Researcher: This site mixes exposed hydrophobic side chains with polar groups and the edge of a strand. How does a minibinder cover the greasy parts while giving the polar ones partners to replace water? The target is a CheY or CheY-like receiver domain from Pseudomonas.

Target sequence: MSPNRPRVLVLCSHPGRLLNYSVLLNRLNFFHLSLCQNLEEVRKVLLKKNPYALFIYDDFIPGVVELATLRRLSENHSIGQFLLTGSFNEQDKARLFQWACGSRVPLLQVLDKPFTLKQLREVTSRIPGDEAIPEEPHSASHQDKRMPMTPVSA

Starting binder: MSRAARSRLDLRALRRIVVRELRKGRDPAGIERAKAAHREYQRKNGPLIHISPDTFVSIVLEEMR

Predicted complex (target, then binder):
Amino acid sequence: MSPNRPRVLVLCSHPGRLLNYSVLLNRLNFFHLSLCQNLEEVRKVLLKKNPYALFIYDDFIPGVVELATLRRLSENHSIGQFLLTGSFNEQDKARLFQWACGSRVPLLQVLDKPFTLKQLREVTSRIPGDEAIPEEPHSASHQDKRMPMTPVSA
Amino acid sequence: MSRAARSRLDLRALRRIVVRELRKGRDPAGIERAKAAHREYQRKNGPLIHISPDTFVSIVLEEMR
Repeated sequence: MSPNRPRVLVLCSHPGRLLNYSVLLNRLNFFHLSLCQNLEEVRKVLLKKNPYALFIYDDFIPGVVELATLRRLSENHSIGQFLLTGSFNEQDKARLFQWACGSRVPLLQVLDKPFTLKQLREVTSRIPGDEAIPEEPHSASHQDKRMPMTPVSA
Repeated sequence: MSRAARSRLDLRALRRIVVRELRKGRDPAGIERAKAAHREYQRKNGPLIHISPDTFVSIVLEEMR
């Protein structure tokens, strides 16, 4: 049986698309999810101090305010890595990675929409797994091992 | 019970609770009752998938159109 995967936070302003993220993530064995429609909900969730291995920022548009928001979120030690989705050409993606490197924002990947479950699986396979499987939610440690492997079932 | 099965059950139960309250009225008071019932469910049951009452009630309202 595949090990339990870590906690994921999703920021997506579109209600139907937000639930679709939960379907996709469940298919990838991510079951500990916080689904947020706006930054206020994100802030409330993060105040609980539960660690999230992944923050998915849907429909990211790289502007001054949005980049500042990413920096502020990354200063919260409760978030391990970021995945940005939206409409990006290759130059935008390169600029985002360059910016993230200089700003010390842990940017895992940028996915252009539409993206497939296979693409999302490939990206999330790089997230360190948490093989502890508590019955109670919110027990995951922030200090996960760094190996981003997806356990494979036969 | 598998984690996937638990997640599906939580969403099904939550949907039923929200629909029940919205059938009583979809005016602002009815919407607040549905949100309150949603919050109570999450508080009592601690589901693996956490979604705000604002977001989920909005989705259900759209589906009941």

Modeller: All structures and outcomes here are computed, and none is measured. Initially, the binder's loop lies along a target strand, with Leu48 and His50 making backbone hydrogen bonds and Ile49 and Ile51 supplying hydrophobic contact. Its first helix meets the target's Phe31, and its third reaches Pro15, Leu19 and Gln37. Each mutant is compared with the parent sequence, meaning the best design so far.

Researcher: What does I51F do?

Modeller: It underperforms badly in silico. The binder's Ile51 rests against the target's Leu35, and with phenylalanine no reliable pose emerges. A broad, rigid ring may not fit the space that suits isoleucine.

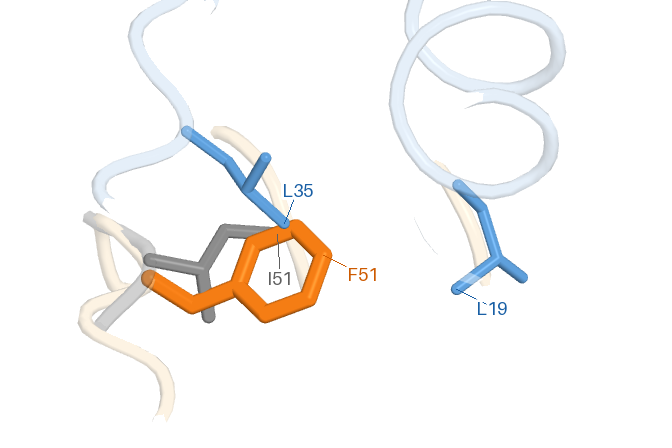
I51F beside target Leu19 and Leu35, with the old side chain gray, the new one orange and target residues blue. Only one of the repeated predictions is pictured each time, with dashes for its possible hydrogen bonds; the text follows the consensus of the predictions, so the two can differ.

Researcher: And R3E/I49Y?

Modeller: The modelled interaction gets weaker. The binder's Arg3, in the first helix, lies against target Asn4 and Phe31, while Ile49 covers Leu33 and Leu35. The mutant's placement is uncertain, and either the charge reversal or the bulky phenol could be responsible.

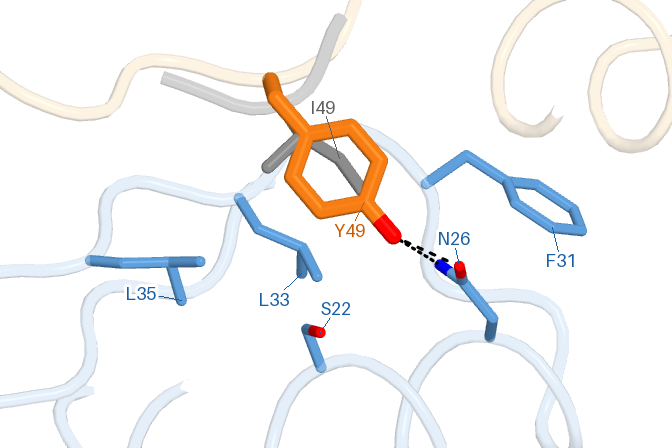
I49Y with target Ser22, Asn26, Phe31, Leu33 and Leu35.

Researcher: How does I49L/I59V fare?

Modeller: It is predicted to destabilize the complex, and no dependable pose appears. Leucine moves the branch point at position 49, while valine shortens the third-helix side chain that touches target Pro15 and Leu19. Both remain hydrophobic, so shape probably matters, though their effects can't be separated.

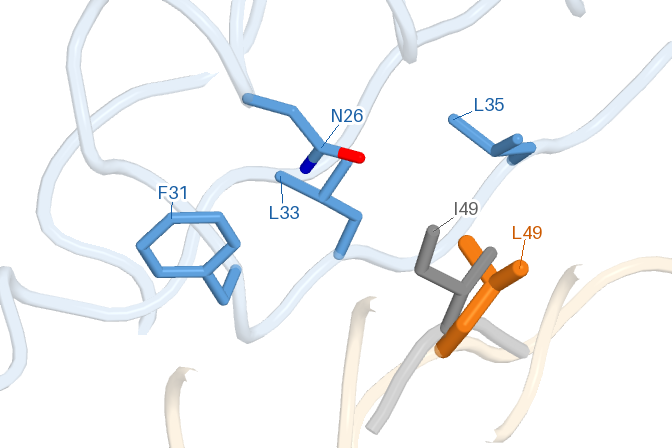
I49L with target Asn26, Phe31, Leu33 and Leu35.

Researcher: What about R3Q/I49Y?

Modeller: The modelled interaction gets much weaker, with no trustworthy arrangement. Binder position 3 is now neutral, so an added negative charge can't explain this loss. Suspicion falls on the tyrosine facing the target's leucines, but both mutants carrying it also give up Arg3.

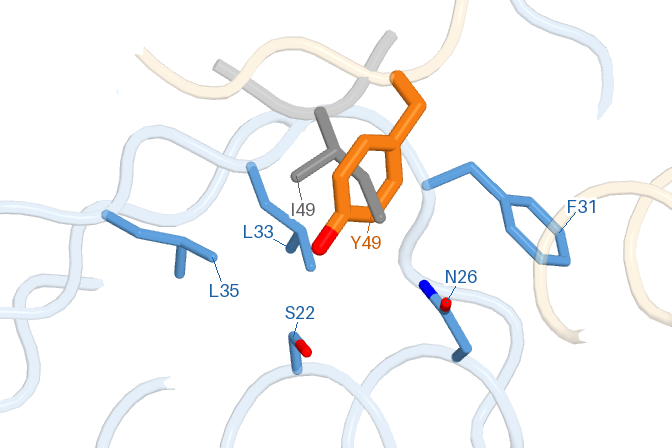
I49Y with target Ser22, Asn26, Phe31, Leu33 and Leu35.

Researcher: What happens with S7Y?

Modeller: This mutant underperforms by a wide margin. The binder's Ser7, in the first helix, only grazes target Asn26 and Phe31. Tyrosine offers more surface, yet leaves the binding mode unresolved. Its ring may be too wide or stiff here.

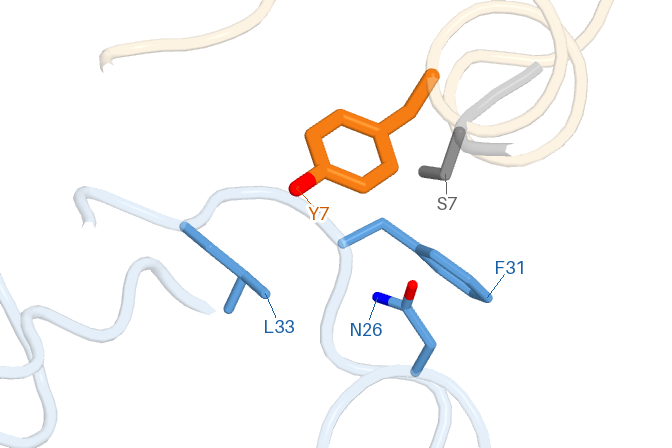
S7Y with target Asn26, Phe31 and Leu33.

Researcher: And I59M?

Modeller: The prediction is a less stable complex. The binder's Ile59 sits on target Pro15 and Leu19, and the methionine version has no well-defined pose. A flexible, unbranched chain may cover that patch less snugly.

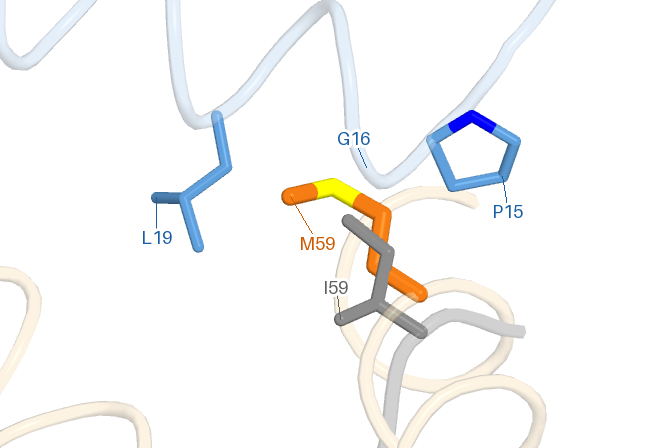
I59M with target Pro15, Gly16 and Leu19.

Researcher: What does L48A give?

Modeller: A weaker modelled interaction. The binder's Leu48 leans on target Phe31 and forms a backbone hydrogen bond with Leu33. Alanine could still make that bond, so the loss presumably involves the side chain, although the mutant can't be placed reliably enough to tell.

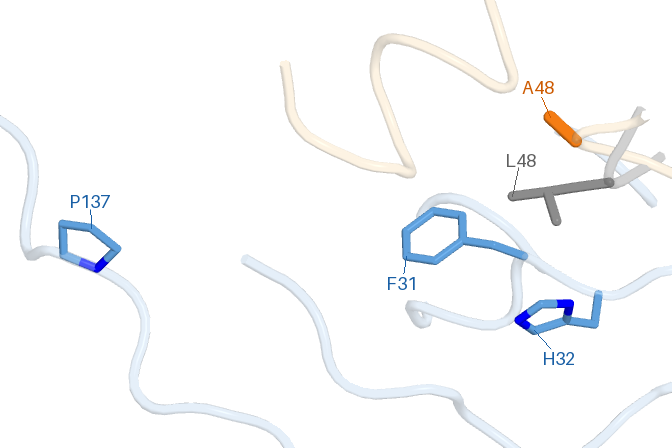
L48A with target Phe31, His32 and Pro137.

Researcher: How about S7Q?

Modeller: It outperforms strongly in silico and becomes the parent sequence. Where serine hardly reached, the binder's Gln7 hydrogen-bonds to target Asn26 and the Phe31 backbone, and nestles against both residues. Its neighbours gain too: Ala4 meets target Asn26, and Arg8 touches and hydrogen-bonds to target Ser22. An amide both donates and accepts hydrogen bonds, and this one seems to have the reach to anchor the first helix.

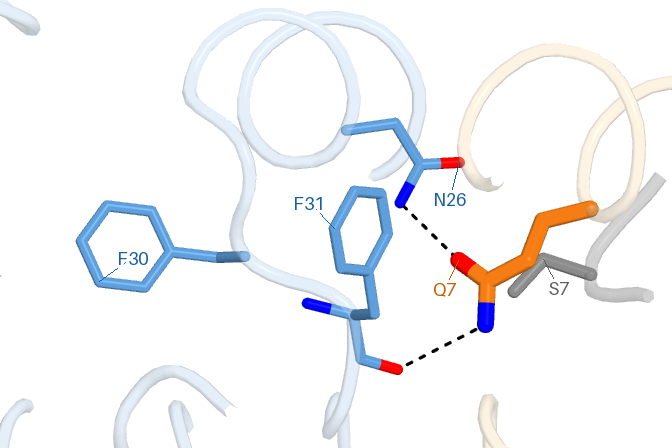
S7Q with target Asn26, Phe30 and Phe31.

Researcher: What does I49V do on that background?

Modeller: It is predicted to destabilize the complex greatly. Valine keeps the branching of the binder's Ile49 but is a carbon shorter, and no convincing pose results. That carbon may be needed to cover target Leu33 and Leu35.

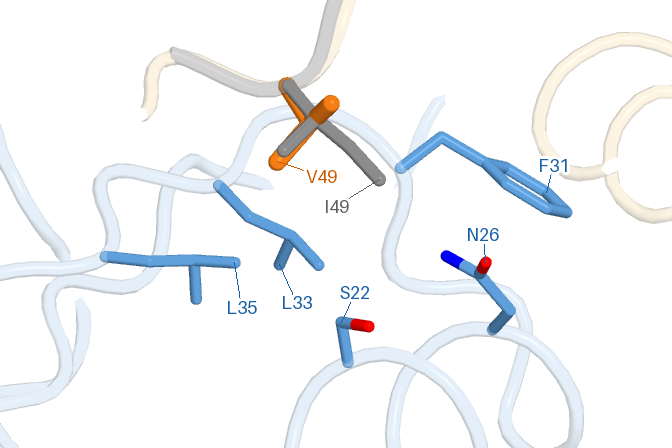
I49V with target Ser22, Asn26, Phe31, Leu33 and Leu35.

Researcher: And L48Y?

Modeller: The modelled interaction weakens sharply. In this parent sequence, Leu48 merely brushes target Phe31, and the tyrosine mutant finds no settled position. So faint a contact doesn't explain the loss.

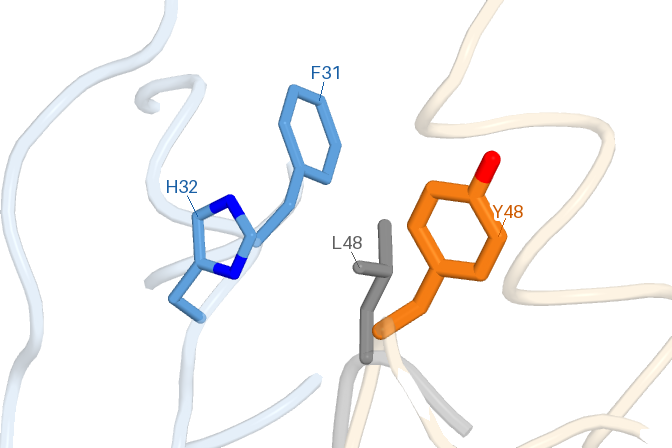
L48Y with target Phe31 and His32.

Researcher: What comes of R3M/S58N?

Modeller: The pair is predicted to stabilize the complex, and both replacements join Gln7 in the parent sequence. The binder's Met3 gives up arginine's hydrogen bond to target Asn4 but stays against Phe31. In the third helix, Asn58 hydrogen-bonds to target Gln37, as serine did. Methionine may suit the aromatic ring better, or asparagine may offer better bonding geometry, but neither is isolated.

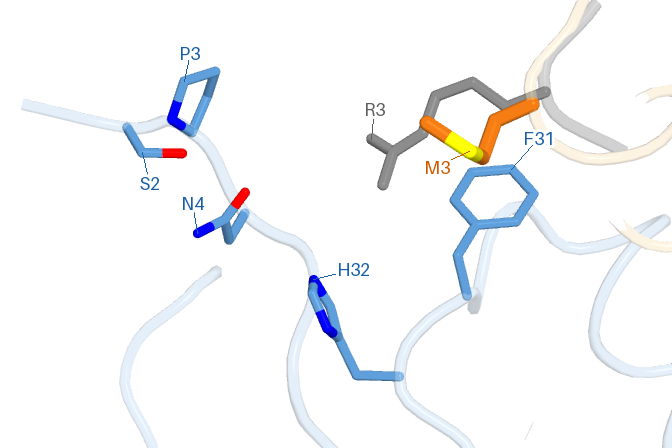
R3M with target Ser2, Pro3, Asn4, Phe31 and His32.

Researcher: How does P28A/I49V compare?

Modeller: It underperforms heavily in silico. Binder position 28, in the second helix, makes no lasting target contact with either side chain. Val49 keeps target Leu35 but loses Leu33, and the binder's Ala4 loses Asn26. Valine alone was already costly, so it may account for this, though alanine could contribute.

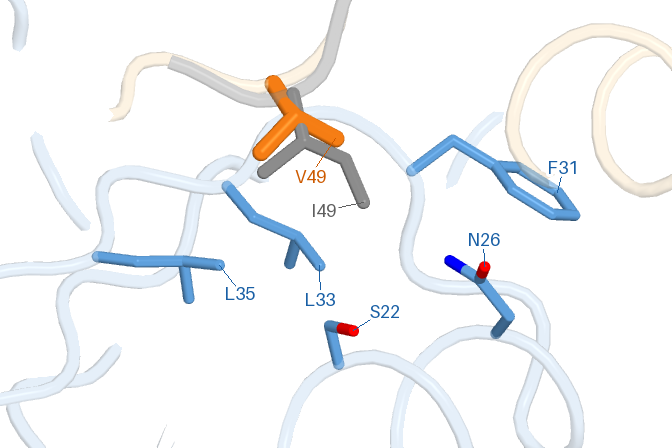
I49V with target Ser22, Asn26, Phe31, Leu33 and Leu35.

Researcher: What about L48Y in this parent sequence?

Modeller: Again the complex is predicted to be much less stable. The binder's Leu48 now has no persistent target contact, yet tyrosine leaves the pose in doubt. Since alanine also did worse, leucine might help shape the loop, but that is conjecture.

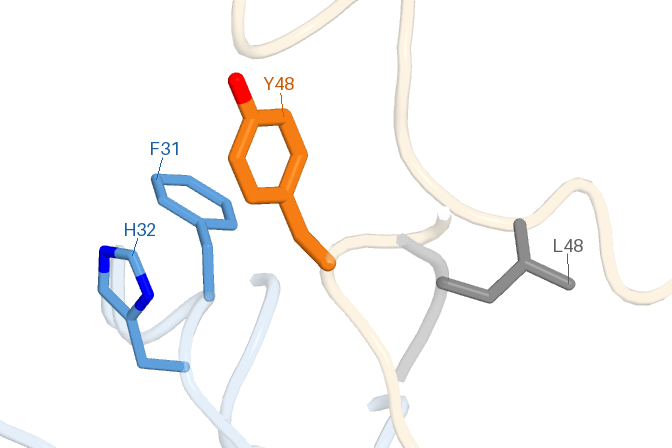
L48Y laid onto the earlier design's pose, with target Phe31 and His32.

Researcher: And I49V alone here?

Modeller: The modelled interaction gets far weaker. Val49 still touches target Leu33 and Leu35, but the binder's Ala4 loses Asn26 and its Arg8 no longer lies against Ser22. Valine thus lowers predicted binding without P28A, perhaps because the smaller side chain shifts how the first helix sits.

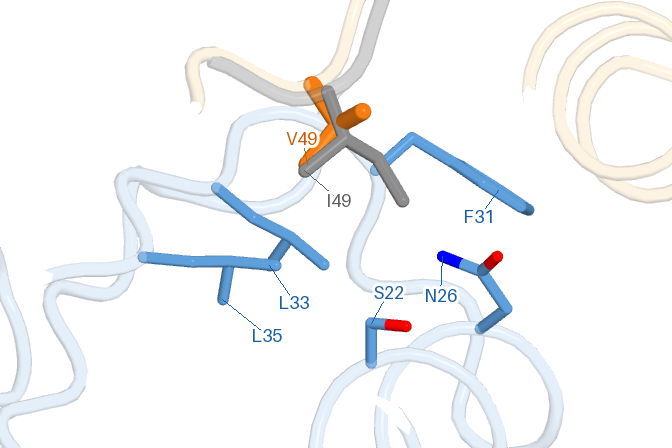
I49V with target Ser22, Asn26, Phe31, Leu33 and Leu35.

Researcher: What does Q7R do?

Modeller: It underperforms severely in silico, with no credible pose. The binder's Gln7 bonds to target Asn26 and the Phe31 backbone, whereas arginine is longer, charged and unable to accept hydrogen bonds through its side chain. Alongside serine and tyrosine, this suggests that the position needs a neutral polar group at a particular reach.

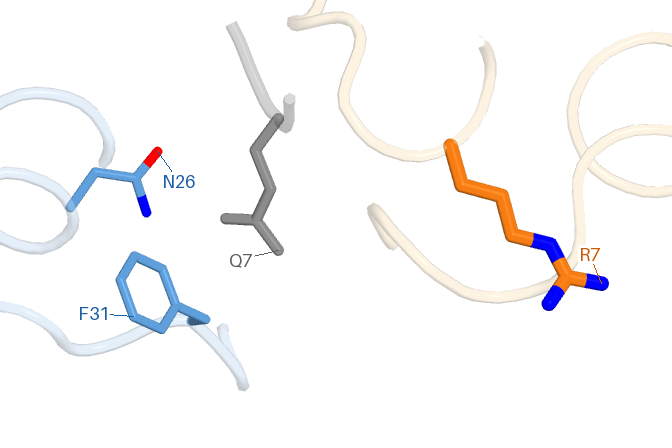
Q7R laid onto the earlier design's pose, with target Asn26 and Phe31.

Researcher: And H38V?

Modeller: It is predicted to destabilize the complex substantially. Neither histidine nor valine at this second-helix position holds a target contact, yet the binder's Ala4 loses Asn26, and Arg8 loses both its packing and its hydrogen bond with Ser22. The effect looks indirect, possibly through how the binder's helices fit together.

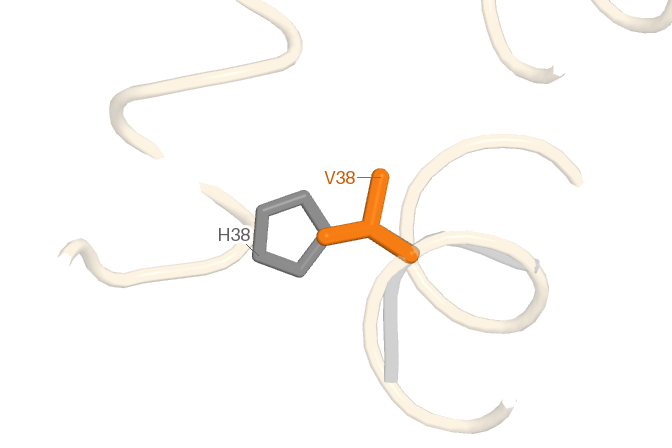
H38V, with the old binder laid onto the new pose and no target residue close enough to draw.

Researcher: Which design is best overall?

Modeller: The one carrying R3M/S7Q/S58N. It far outperforms the starting binder in silico, and its interface is predicted with confidence.

Final binder: MSMAARQRLDLRALRRIVVRELRKGRDPAGIERAKAAHREYQRKNGPLIHISPDTFVNIVLEEMR

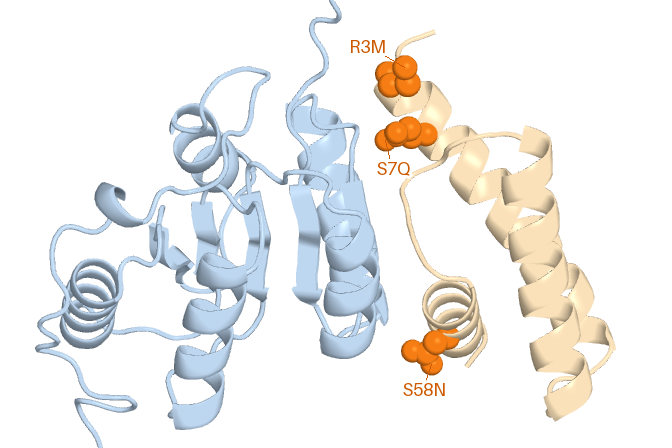
The whole final complex, with the target pale blue, the binder pale orange and side chains that differ from the start as orange spheres.

Researcher: So what does this target want from a binder?

Modeller: The predictions favor a loop paired with the target's strand and flanked by helices. In the loop, His50 makes backbone hydrogen bonds to target Leu33 and Leu35, Ile49 covers both leucines, and Ile51 rests on Leu35. In the first helix, the clearest preference is for Gln7, whose amide engages target Asn26 and the Phe31 backbone. Met3 and Ala4 sit against Phe31, while Arg8 hydrogen-bonds to Ser22 and Asn26. On the other flank, Ile59 covers target Pro15 and Leu19, Ser52 and Thr55 hydrogen-bond to Glu41, and Asn58 to Gln37. Met3 and Asn58 are supported only as a pair.

The predictions argue against valine at binder position 49, phenylalanine at 51, methionine at 59, and tyrosine or arginine at 7. Tyrosine and leucine at 49 look doubtful too, though they appear only alongside other replacements. Keeping Leu48 and His38 is also favored, although neither has steady target contact in the final design.